An exposed leucine at the start of a β-strand marked this site on the DUF4926 domain-containing protein from Eikenella. With nearby valines and an isoleucine, it formed a hydrophobic patch bordered by acidic side chains and polar loops.

The target sequence, possibly a single domain of the protein: MREYRLLDVVRLKRDWREHGLRAGSIGTVVDVYGRDAYEVEFANQRGETLALLVLHAPRDFEQYETA

The starting minibinder, 94 residues long: QIRLRDRWEGMSPEEALRYNKDQLLRNLAGKISPEQRESVEEAMERMIERVAEDPEVTESLLTEEDLEGLDEIVRQPLQAIRAYMLRFVRAARQ

Folding the sequences together gives this model.
């Protein structure tokens, strides 16, 4: 299974409505917990943190790929 | 228990930014154009310069000019590094 590293860019696979995040929202891995849990920061365009969530790979997010 | 903040506890702000620059560039290897990669290097070097000149970070470490034209895959982690550096400096001042 893919392991994510600090500062990897990811995107949500599902909505996180309590935080106003939709599938496709882009975040950055800022902490690694245990086996498959990661802390992911979602920021607005001004760099202010919108949410800081503990998410699980691969269920909750995937690697962000540019076209 | 590996966090960006905890990782920086034993480093100067400049050392932390250089570590994060290297990690970010490794993460982005093969994923961005050479032009975007150069822009990442420039943005990180500007942050390093600004923190060295202004250790209390009284001015922004990254401006919208620094980020202009960058793809989201580079903007997001640059903003995360900036946010954590500000938190690190803010915690040290209080």
């Amino acid at each position: 299974m893919r392991e994510y590293r600090l500062l990897d860019v990811v995107r949500l696979k599902r909505d996180w409505r309590e935080h106003g995040l939709r599938a496709g929202s882009i975040g950055t891995v800022v902490d690694v917990y245990g086996r498959d849990a990661y802390e992911v920061e979602f920021a607005n365009q001004r760099g202010e943190t919108l949410a800081l969530l503990v998410l699980h790979a691969p269920r909750d997010f995937e690697q962000y790929e540019t076209a | 228990q590996i966090r960006l903040r905890d990782r920086w506890e034993g480093m100067s702000p400049e050392e932390a930014l250089r570590y994060n620059k290297d990690q970010l560039l490794r993460n982005l290897a093969g994923k961005i154009s050479p032009e975007q990669r150069e822009s990442v290097e420039e943005a990180m070097e500007r942050m390093i310069e600004r923190v060295a000149e202004d250790p209390e970070v009284t001015e922004s470490l990254l401006t919208e000019e620094d980020l202009e034209g960058l793809d989201e895959i580079v903007r997001q982690p640059l903003q995360a590094i900036r946010a954590y550096m500000l938190r690190f400096v803010r915690a040290a001042r209080q």

All structures and binding effects described here were calculated, and only experiments could confirm them.

In the starting model, that leucine, the target's L7, lay against N20, Q23 and L24 from binder helix 1 and I81 from helix 3. Helix 3 also crossed the target's V9, I26, T28 and V30, and its R87 formed a salt bridge with the target's E41.

The first replacement, Y84Q in helix 3, was computed to be favorable. Tyrosine had rested against the target's V30; glutamine kept that contact and added a hydrogen bond to the target's E41. A slimmer, neutral amide probably suited this border between hydrophobic and acidic surface, even though binder N20 and Q76 lost some packing. This variant became the current lead.

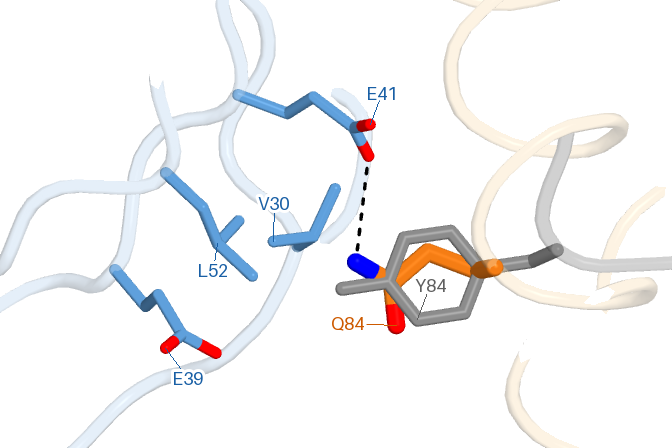
Y84Q beside target V30, E39, E41 and L52, with the old side chain gray, the new one orange and target residues blue. In every panel, a dashed line is a polar contact in that particular model; the text follows the consensus of the predictions, so the two can differ.

Combining R5M, Y19E and N27S left computed binding about the same. Binder positions 5 and 19 had no stable contact before or after. In helix 1, S27 preserved asparagine's hydrogen bond to the target's D8 and bonded to the target backbone at L7 instead of L6, so a smaller polar group seemed able to do similar work. The current lead stayed.

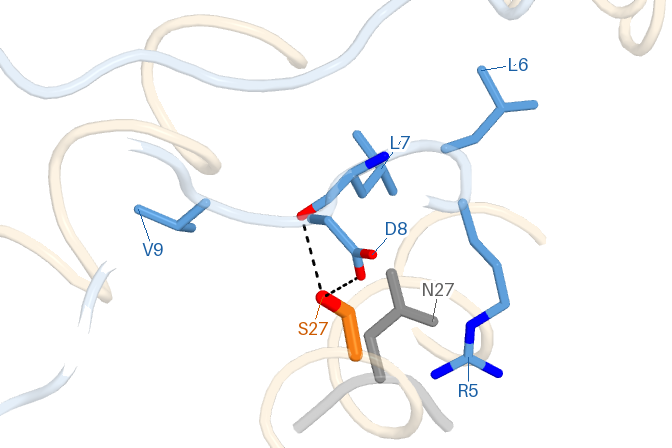
N27S with target residues R5 through V9.

Q84R was expected to reduce affinity and was dropped. Arginine still lay on the target's V30, but the hydrogen bond to E41 disappeared and no salt bridge replaced it. Like tyrosine, it may have been too large here, despite its complementary charge.

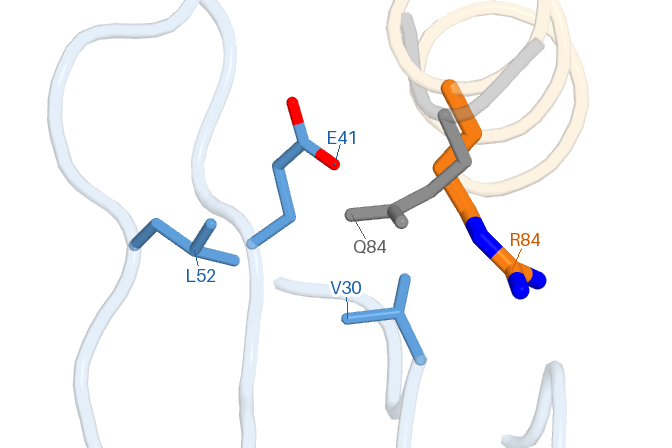
Q84R near target V30, E41 and L52.

With R5K, in the binder's N-terminal loop, predicted affinity was essentially unchanged. Arginine had held no steady contact, and lysine only grazed the target's D31, Y33 and E39. The replacement was not kept.

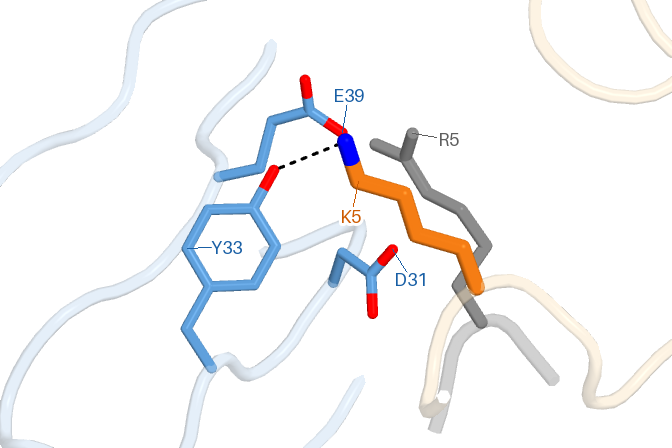
R5K alongside target D31, Y33 and E39.

Y19K in helix 1 was computed to be about neutral. Neither side chain engaged the target consistently, and although neighboring N20 regained its contact with the target's L7, the current lead stood.

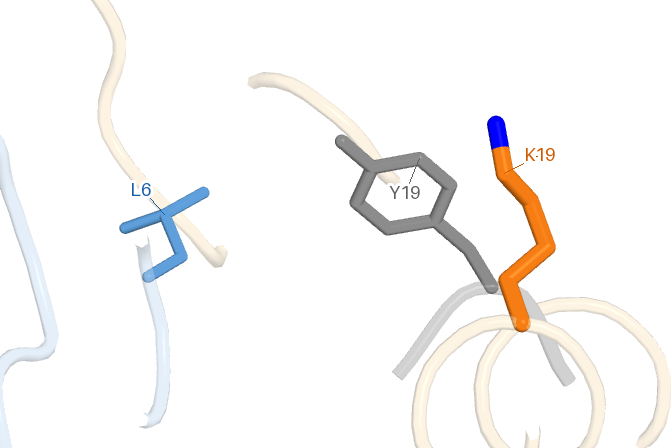
Y19K shown with target L6.

Computed binding went down sharply with R87W in helix 3. Arginine had paired with the target's E41 and hydrogen-bonded to its T49, whereas tryptophan found no lasting partner. An uncharged ring apparently could not stand in for that ion pair, and R87 was retained.

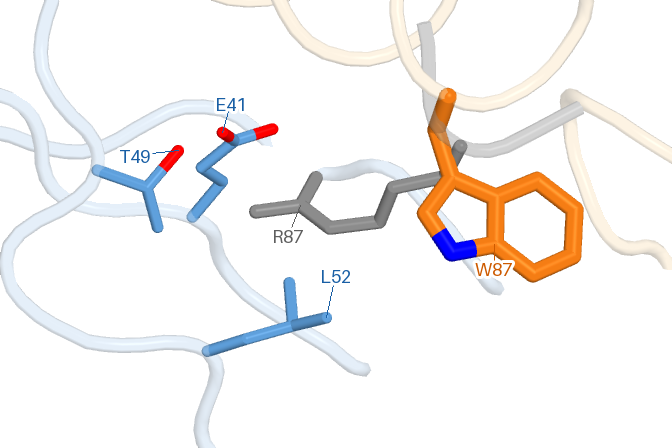
R87W with target E41, T49 and L52.

Q79W, also in helix 3, was expected to enhance affinity. Glutamine had touched the target's G47, while the indole spread across A43, R46 and G47. Glycine leaves the backbone accessible, so this loop plausibly offered a good seat for a broad, flat ring. Among other new contacts, binder E64 also met the target's R46. The current lead now carried Y84Q and Q79W.

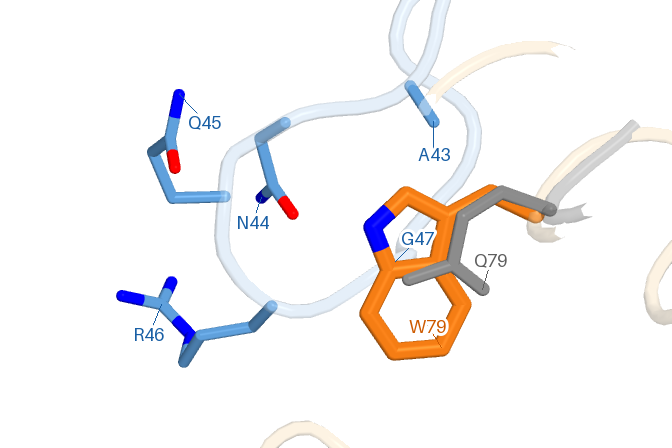
Q79W beside the target segment from A43 to G47.

The next variant joined N20L, K31R and Q76H, and computed binding went up. In helix 1, L20 covered the target's L6 as well as L7, a natural match of leucines. Loop residue R31 hydrogen-bonded to the target backbone at Y64, where lysine had sat near the like charge of the target's R2. In helix 3, H76 kept the packing with target I26 and the backbone hydrogen bond to T28, but gave up glutamine's contacts with A43. No single replacement could be credited, and all three entered the current lead.

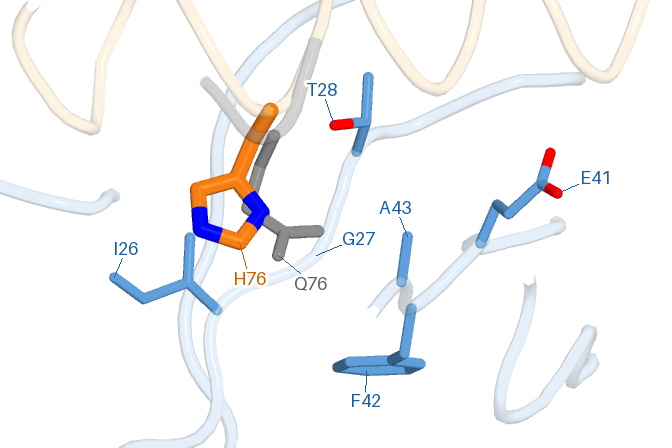
Q76H among target I26, T28, E41 and A43.

Together, N27D, R31L and A80L were computed to be strongly unfavorable and were discarded. The binder could not be placed reliably, so there were no new contacts to interpret. On chemical grounds, D27 might have repelled the target's D8, L31 lacked arginine's hydrogen-bonding group, and L80 might have crowded the target's T28.

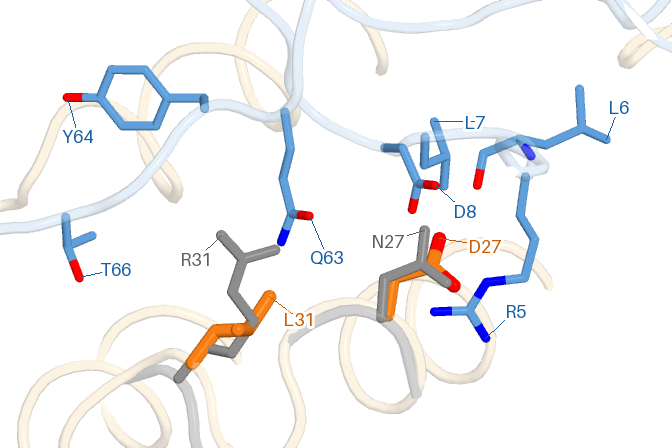
N27D and R31L with target residues including L6, D8 and Y64.

R87L was expected to reduce affinity. The salt bridge to the target's E41 vanished, and leucine merely brushed the target's L52. As with tryptophan, a hydrophobic group seemed a poor exchange for the positive charge, so arginine stayed.

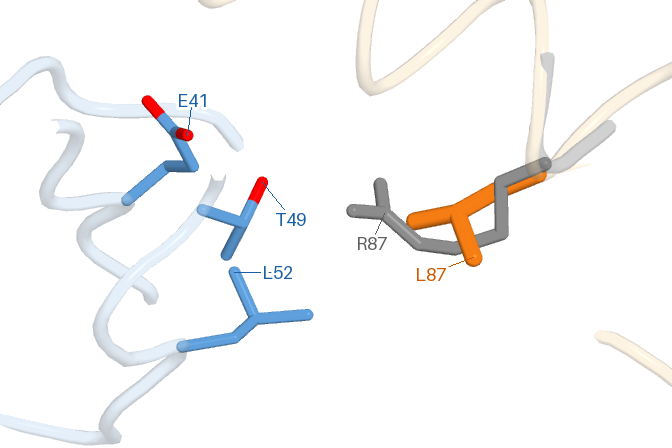
R87L near target E41, T49 and L52.

Reversing a charge in helix 3 with E72R sent computed binding far down. Glutamate had hydrogen-bonded to the target's Q45 and leaned on its Y64; arginine made only glancing contact with I26 and Y64. Binder R31 and I73 also lost hold of Y64, suggesting that this whole edge of the interface had loosened. The variant was set aside.

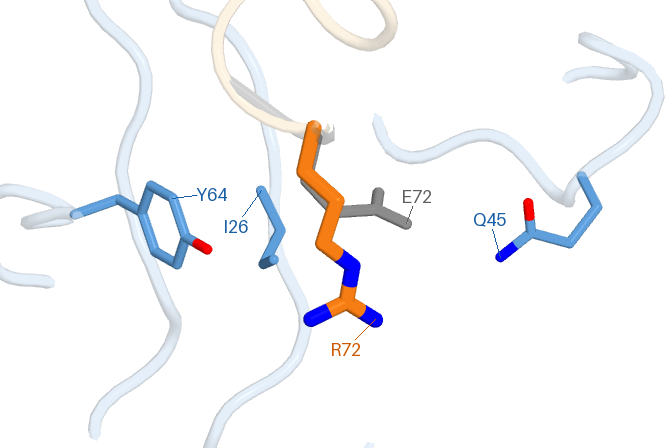
E72R with target I26, Q45 and Y64.

A variant carrying W79Q, Q84E and V89I was computed to be unfavorable. Q79 kept the target's G47 and bonded to its Q45 backbone, but lost the packing against R46. E84 stayed on the target's V30 while bringing a negative charge close to E41, and binder position 89 remained out of contact. Either of the first two could have been responsible. New salt bridges from binder R5 did not make up the difference, and the current lead held.

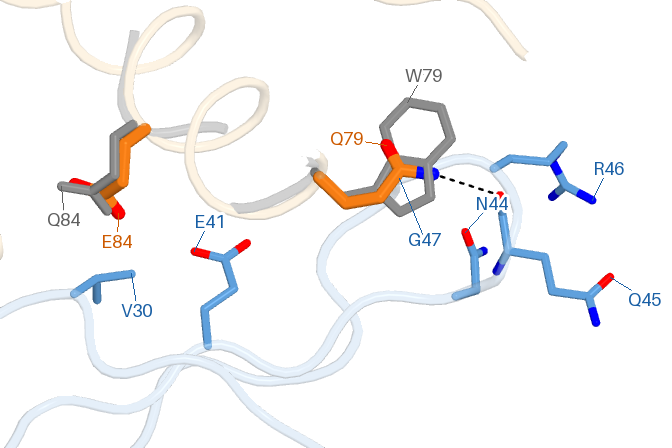
W79Q and Q84E with target V30, E41 and N44 through G47.

Y19M, H76F and A80H in combination were expected to reduce affinity greatly. M19 lost a faint touch on the target's L6, and F76 lay against the target's I26 and A43 without the backbone bond to T28. H80 reached the target's V30 and E41, while binder Q84 and R87 lost those same partners. A larger residue at 80 may thus have displaced its neighbors, though that was not tested alone. None of the three was kept.

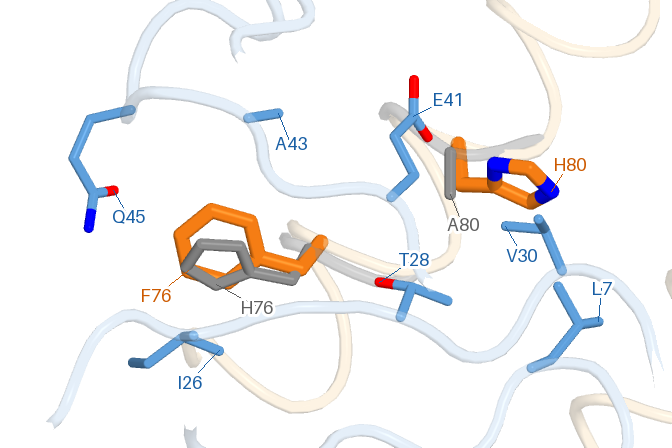
H76F and A80H among target I26, T28, V30, E41 and A43.

For I81S in helix 3, computed binding went down steeply. Isoleucine had nestled against the target's L7, which serine hardly reached. The small hydroxyl side chain probably left that leucine poorly buried, and I81 remained in the current lead.

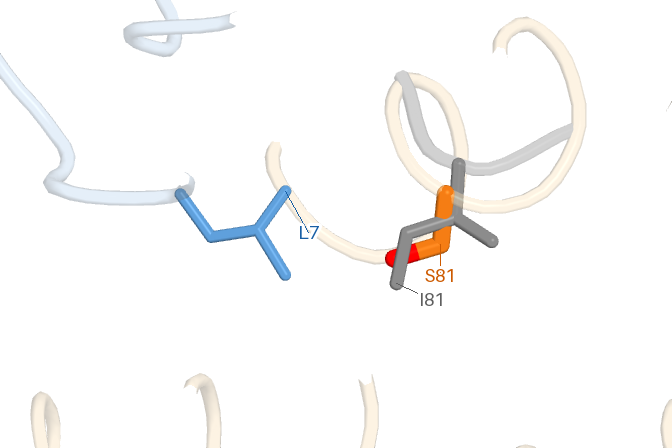
I81S next to target L7.

Q23W in helix 1 was computed to be highly unfavorable and was not adopted. Tryptophan contacted the target's L6 and L7 just as glutamine had, but binder L20 lost both leucines and binder R7 lost its salt bridge to the target's D31. The bulky ring seemed to have disturbed the surrounding fit.

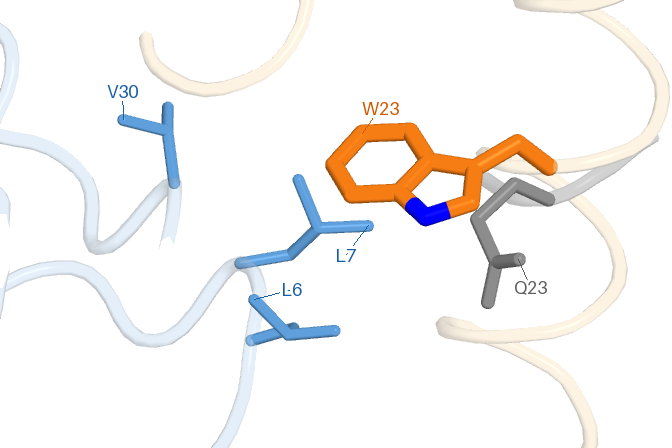
Q23W with target L6, L7 and V30, the old binder superimposed on the new pose.

W79L was expected to reduce affinity, so tryptophan stayed. Leucine retained contact with the target's G47 but not R46. Since glutamine had also fared worse than tryptophan, the breadth of the ring probably mattered more than hydrophobicity alone.

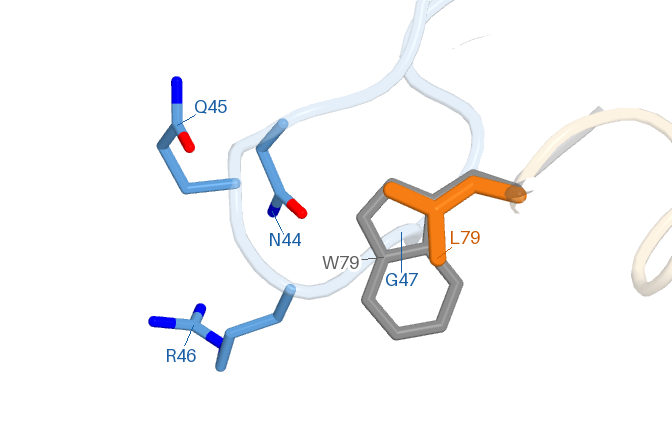
W79L beside target N44, Q45, R46 and G47.

The best design overall therefore carried N20L, K31R, Q76H, Q79W and Y84Q. Its interface was modelled with confidence, and its computed binding was far better than that of the starting design.

Its sequence: QIRLRDRWEGMSPEEALRYLKDQLLRNLAGRISPEQRESVEEAMERMIERVAEDPEVTESLLTEEDLEGLDEIVRHPLWAIRAQMLRFVRAARQ

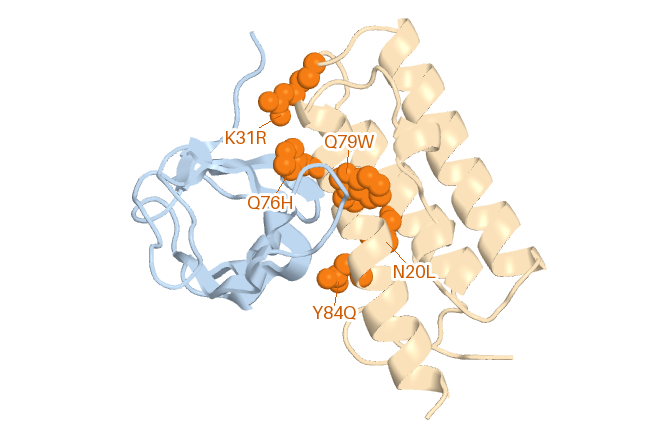
The final complex, with the target pale blue, the binder pale orange and side chains that differ from the start as orange spheres.

Taken together, the predictions favored a binder that enclosed the target's L6 and L7 with aliphatic side chains at positions 20, 24 and 81, the evidence being most direct for I81. Along helix 3, they favored glutamate at 72 by the target's Q45 and Y64, a broad aromatic ring at 79 over its R46 and G47, a neutral amide at 84 on its V30, and arginine at 87 opposite its E41. Less certainly, since these positions changed only in combinations, they supported a small, neutral hydrogen-bonding residue at 27, arginine at 31, histidine at 76 and alanine at 80. Binder positions 5 and 19 mattered little. The changes to avoid were a small polar residue at 81, loss of the charge at 87, charge reversal at 72, and extra bulk at 23 or 84, and probably also bulk at 80 or acidic groups facing the target's D8 and E41.